Nanobody mutations against a Bacillota haloacid dehalogenase

Target haloacid dehalogenase: MEKLHQKIKAIFLDIDGTFFDHVTNQILPSSMEAIQKAKENGYKIALCSGRPLKMAQELCVFNDIEWDGFIGSAGNTVYDEHLNLIQKNGFTNQELQTIFAIAHQKHLCLYVNGSHAFLTEDDSKAKEVLARFHVQIPNQIRPWKPEDNVEMISMFEGYDYDYSDFLCIPSLRLQKSSGCIVDLIKEGVNKYTGIQSMMHYWGLHENDYMAFGDSLNDKEMLQNAKLAIAMRNGDTSLFPYADFICDASYQDSIQKTLQQFQFI

Starting nanobody: EVQLVESGGGLVQTGGSLRLSCTASGSMTGYNFQGWYRQVPGTQYELVAGIWIYEQVMYEDSVKGRFTISRDNAKNTLYLQMNSLKPEDTGMYYCAGITHRVFDVSWGQGTQVTVSS

The site lies near the target's C-terminus. The nanobody's CDR1 meets Pro240 and Ala242, CDR2 covers a largely hydrophobic patch that includes Leu227, Phe239, Phe244, Ile245 and Phe261, and CDR3 reaches Gln223, Ala225 and Asp243. Numbering is sequential along each chain, with no antibody scheme. Met1, Leu4 and residues above 200 belong to the target, and all others named here to the nanobody.

All structures and effects below are computed predictions, with no experimental confirmation. Each mutant is built on and compared with the template, the best design up to that point.

The first mutant is Arg101Tyr, in CDR3, where the arginine only grazes Gln223. The model expects binding to fall. It finds no reliable pose, and so slight an original contact does little to explain the loss.

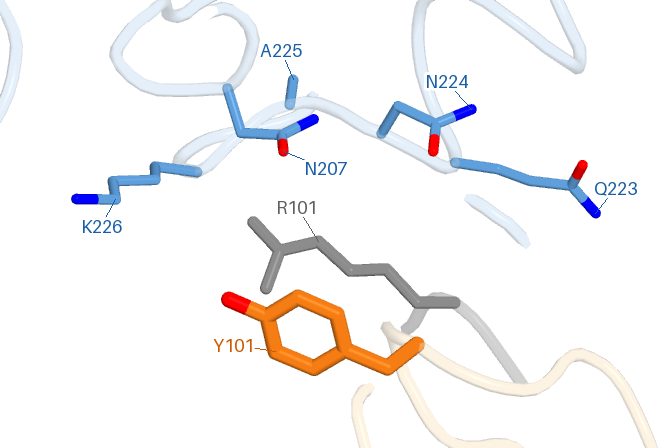
Arg101Tyr laid onto the template's pose near Gln223 and Asn224, with the old side chain gray, the new one orange and target residues blue. In every panel, a dashed line is a polar contact in that particular model; only those that persist from model to model count as bonds in the text.

Tyr54Arg comes paired with Phe103Ile. Tyr54 rests against Leu4, Leu227, Asp243 and Phe261, and Phe103 against Gln223. Versus the template, the pair is predicted to bind worse. Its placement is uncertain. A charged arginine may suit the mostly nonpolar surroundings of position 54 poorly, but either mutation could be responsible.

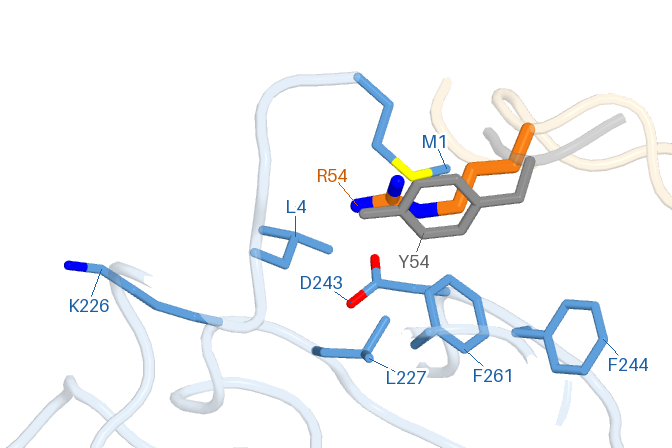
Tyr54Arg beside target Leu4, Leu227, Asp243 and Phe261.

Asn32Asp, Phe33Tyr, Tyr54Asn and Phe103Tyr are made together. Asn32 hydrogen-bonds to the backbone of Pro240 and Ala242, Phe33 leans on Pro240, and Tyr54 and Phe103 sit as before. The set yields a binder expected to grip the target less firmly. No dependable pose emerges. Aspartate cannot donate hydrogen bonds as asparagine does, and position 54 loses its ring, so there are several possible causes.

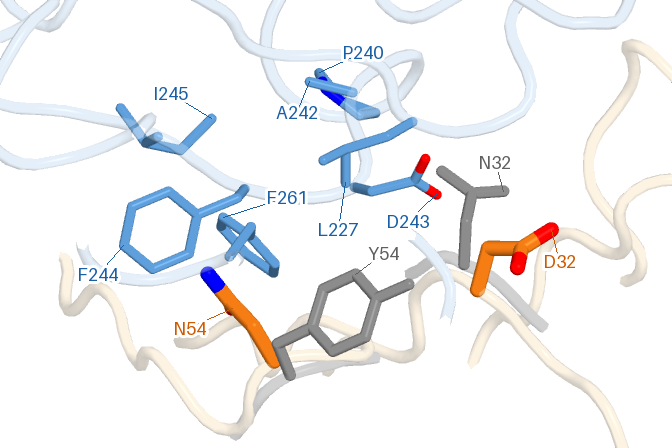
Tyr54Asn and Asn32Asp laid onto the template's pose near Pro240, Ala242, Asp243 and Phe261.

Met58Val shortens a CDR2 side chain that lies across Arg232, Phe239 and Ile245. Predicted binding falls. The model cannot settle on a pose; in this template, valine may be too short to cover the same surface.

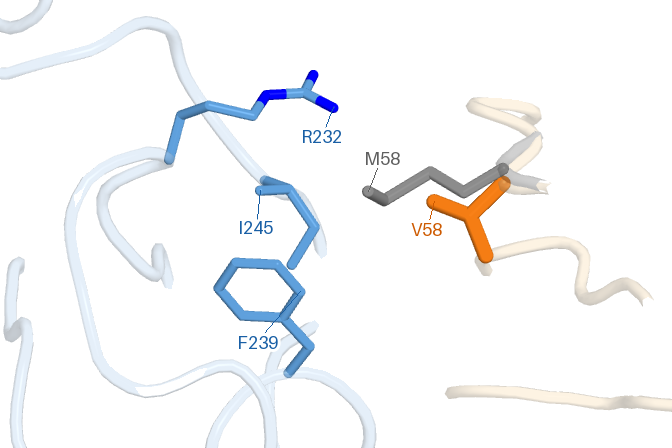
Met58Val laid onto the template's pose beside Arg232, Phe239 and Ile245.

Phe103Asp replaces the ring resting on Gln223 with a small acid. This mutant is predicted to bind better than the template. Asp103 forms a salt bridge with Lys219, and Arg101 gains a backbone-to-backbone hydrogen bond with Gln223. This polar helix surface probably suits a complementary charge better than a hydrophobic ring. The mutant becomes the template.

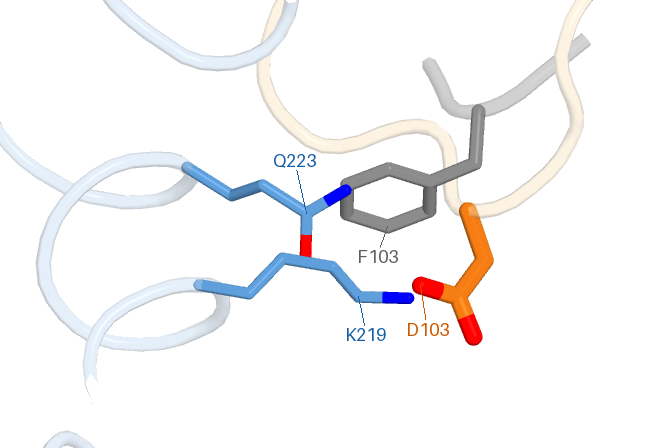
Phe103Asp with target Lys219 and Gln223.

Trp52Leu and Tyr54Lys both alter CDR2. Trp52 hydrogen-bonds to the Phe239 backbone and presses on Phe239, Asp243 and Ile245, while Tyr54 touches Leu227, Asp243 and Phe261. The modelled grip is far less firm. There is no trustworthy pose. Removing both rings plausibly strips away much of the loop's packing, though their shares cannot be separated.

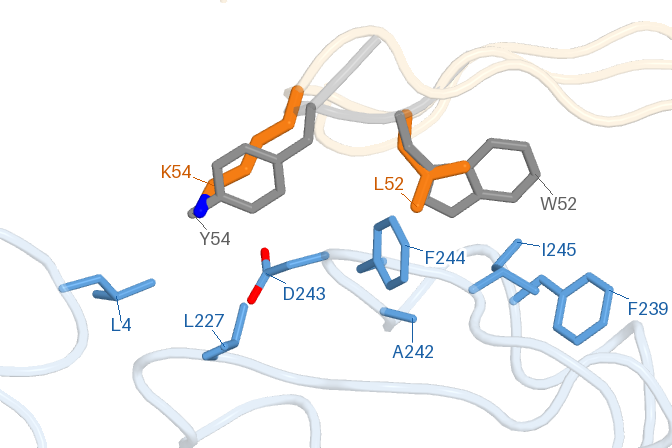
Trp52Leu and Tyr54Lys near target Leu227, Phe239, Asp243 and Ile245.

Arg101Tyr is tried again, now that Arg101 touches Asn224 and has its backbone bond to Gln223. The model expects binding to rise. Tyr101 keeps both interactions and also reaches Asn207. The only sequence difference from the earlier attempt is Asp103, which presumably positions the loop so that the tyrosine can lie against the target. Tyr101 joins the template.

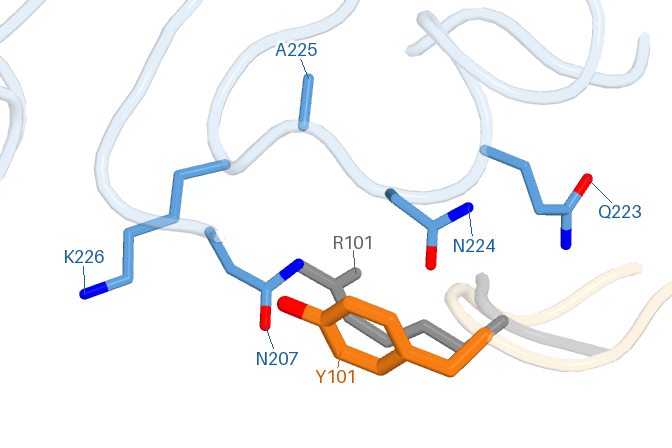
Arg101Tyr with target Asn207, Gln223 and Asn224.

Tyr54Arg, on its own, replaces the ring lying against Leu227, Asp243 and Phe261. Versus the template, it is predicted to bind far worse. The model gives no credible placement. Even with Asp243 nearby, a positive charge apparently cannot make up for lost aromatic packing.

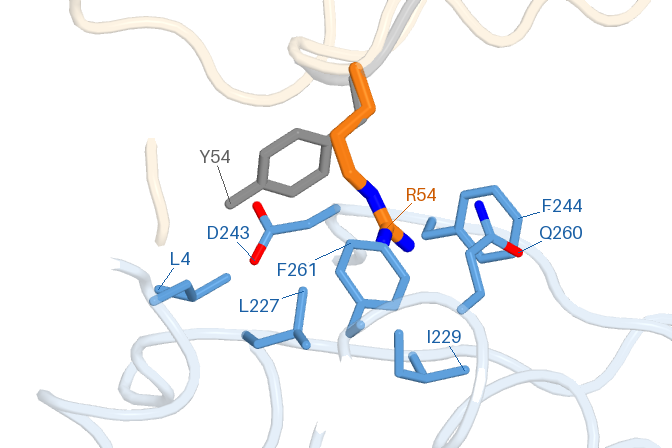
Tyr54Arg laid onto the template's pose near Leu227, Asp243 and Phe261.

His100Tyr changes a CDR3 residue that hydrogen-bonds to the Gln223 backbone and both bonds to and rests on Asp243. It yields a binder expected to hold the target much less firmly. The pose is unresolved. The larger ring may be unable to fit between these polar partners and still bond to them.

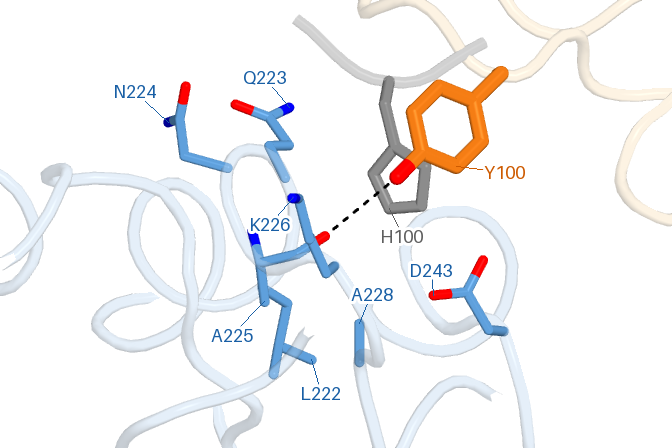
His100Tyr near target Gln223, Ala225 and Asp243.

Tyr101Phe removes the hydroxyl from the side chain touching Asn207 and Asn224. The model expects binding to fall sharply. It offers no reliable pose. The hydroxyl may suit these polar neighbours, but it makes no identified hydrogen bond, so the contacts leave the size of the loss unexplained.

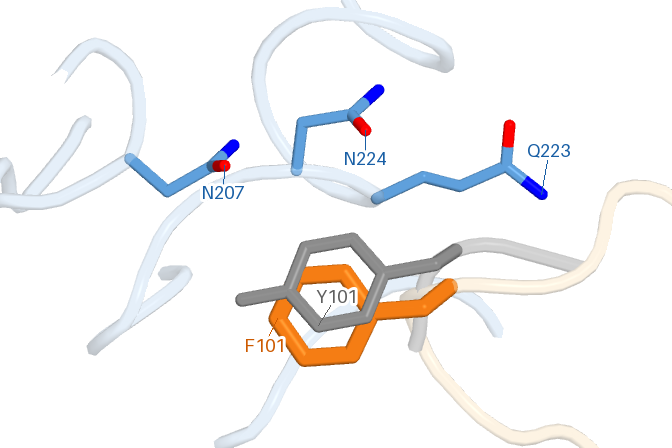
Tyr101Phe with target Asn207, Gln223 and Asn224.

Tyr101Met puts a flexible chain in place of the same ring beside Asn207 and Asn224. It is predicted to bind far worse than the template. Met101 still touches Asn224 but loses Asn207 and the backbone bond to Gln223, while His100 now leans on Gln223. Taken with the phenylalanine result, this suggests that nonpolar bulk alone is not enough here.

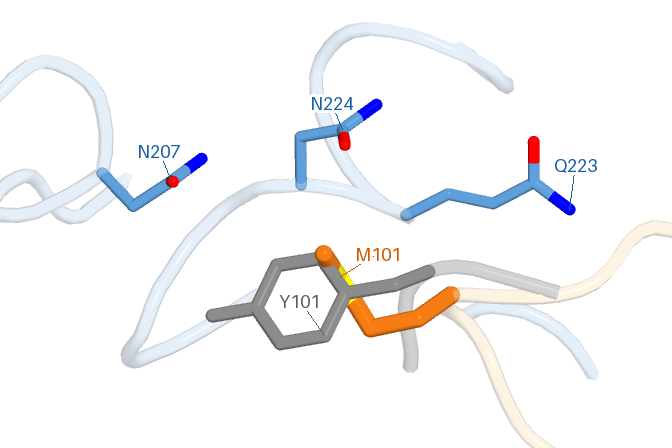
Tyr101Met with target Asn207, Gln223 and Asn224.

His100Lys is combined with Val102Glu. His100 bonds to Asp243 and the Gln223 backbone, and Val102 bonds to Gln223 through its own backbone. The pair yields a firmer predicted grip. Lys100 forms a salt bridge with Asp243 and a hydrogen bond to the Ala225 backbone, while Glu102 only brushes Gln223. The rest of the loop rearranges: Asp104 now pairs with Lys219, the Asp103 backbone bonds to Gln223, Val105 meets Pro240, and Tyr101 gives up its previous contacts. Better charge matching is a likely reason, although neither mutation is tested alone. Both are carried forward.

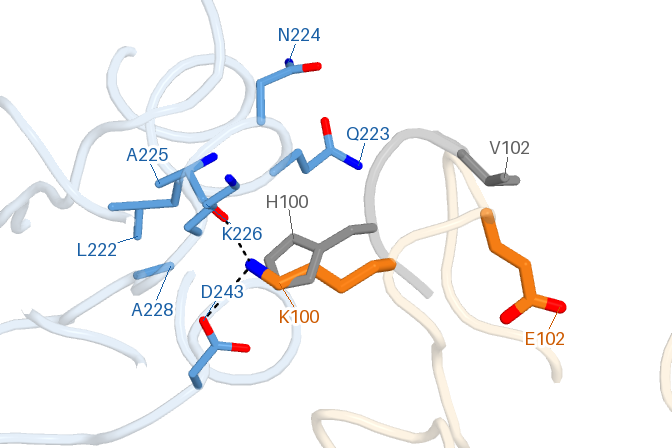
His100Lys and Val102Glu with target Gln223, Ala225 and Asp243.

Asn32Gln, Trp52Leu, Tyr54Trp and Gln56Glu come as a set. Asn32 bonds to the Pro240 and Ala242 backbone and touches Asp243. Trp52 covers Phe239, Asp243 and Ile245, and Tyr54 meets Met1, Leu227, Asp243 and Phe261. Gln56 lies on Phe244 and Ile245, bonding to the latter's backbone. The model expects binding to drop steeply. No convincing pose remains. Tryptophan may crowd position 54, or glutamate may be unwelcome near Asp243, but no single cause can be assigned.

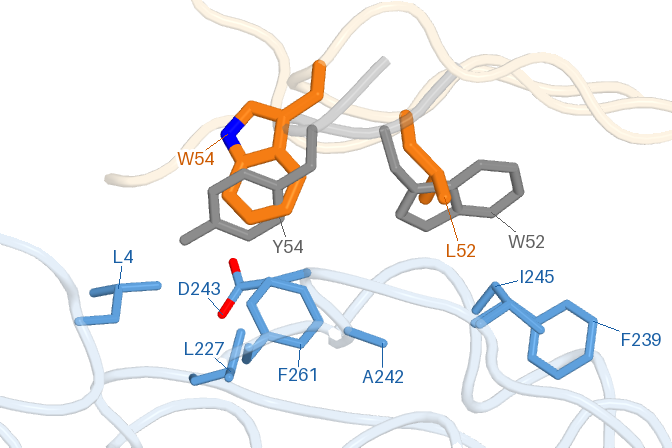
Tyr54Trp and Trp52Leu near target Leu227, Phe239, Asp243 and Phe261.

Another set combines Asn32Gln, Trp52Asn, Met58Val and Val105Leu. Asn32 and Trp52 start from those same contacts, Met58 spans Arg232, Phe239 and Ile245, and Val105 touches Pro240. Versus the template, this mutant is predicted to bind better. Gln32 lies against Tyr241 and Ala242 and bonds to their backbone, and Asn52 bonds to the Asp243 backbone. Val58 keeps only Phe239, and Leu105 stays on Pro240. Phe33 gains Phe239 and Tyr54 gains Phe244, while Ile53 leaves Asp243. Smaller residues at 52 and 58 may let the loops settle differently, which could explain why Val58 is tolerated here. The credit belongs to the whole set, which enters the template.

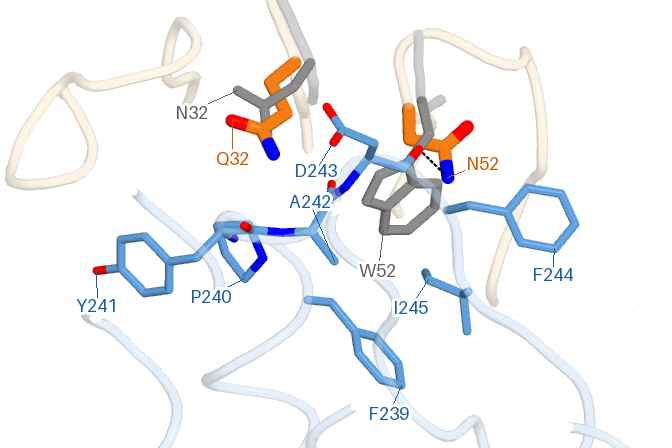
Asn32Gln and Trp52Asn with target Tyr241, Ala242 and Asp243.

Asp103Thr removes the charge from a residue whose backbone now bonds to Lys219 and Gln223. The resulting binder is expected to grip about as firmly. Thr103 keeps those bonds, and the charge is probably dispensable because Asp104 has taken over the salt bridge. The template keeps Asp103.

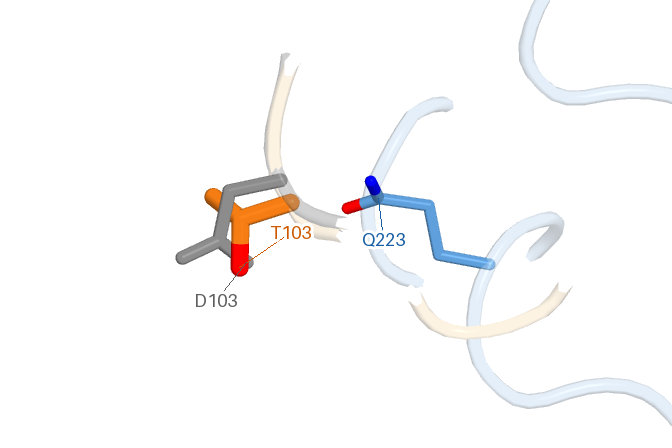
Asp103Thr beside target Gln223.

Tyr54Phe takes the hydroxyl off the ring touching Asp243, Phe244 and Phe261. The model expects binding to hold roughly steady. Phe54 makes the same contacts, suggesting that the ring does the work. The template keeps Tyr54.

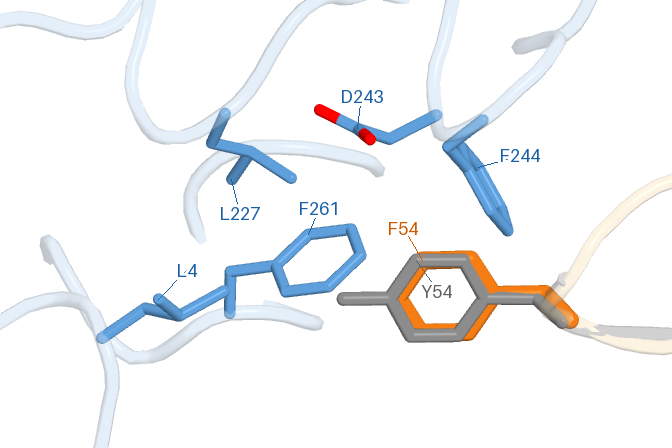
Tyr54Phe with target Asp243, Phe244 and Phe261.

The best design carries Asn32Gln, Trp52Asn, Met58Val, His100Lys, Arg101Tyr, Val102Glu, Phe103Asp and Val105Leu. Its interface is modelled with confidence, and it is predicted to bind far better than the starting nanobody.

Final nanobody: EVQLVESGGGLVQTGGSLRLSCTASGSMTGYQFQGWYRQVPGTQYELVAGINIYEQVVYEDSVKGRFTISRDNAKNTLYLQMNSLKPEDTGMYYCAGITKYEDDLSWGQGTQVTVSS

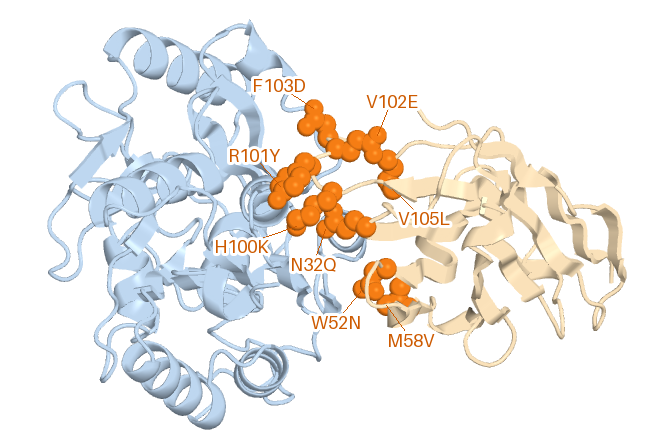
The final complex, with the target pale blue, the nanobody pale orange and side chains that differ from the start as orange spheres.

The predictions favor a binder that combines hydrophobic packing with matched charges. Nanobody position 54 suits tyrosine or phenylalanine against Phe244 and Phe261, and nonpolar residues at 33, 58, 98 and 105 cover Phe239 to Tyr241. Amide side chains at 32, 52 and 56 bond to the target backbone between Tyr241 and Ile245. In CDR3, the favored arrangement has lysine at 100 facing Asp243, an acid at 103 or 104 facing Lys219, and backbone bonds to Gln223.

The predictions argue against arginine at 54, tyrosine at 100, and phenylalanine or methionine in place of Tyr101, though the last two were tried only before CDR3 rearranged. Leucine at 52 appears only in losing combinations. Arg101Tyr and Met58Val each lose in the starting design yet feature in later gains, so both are favored only together with suitable neighbours.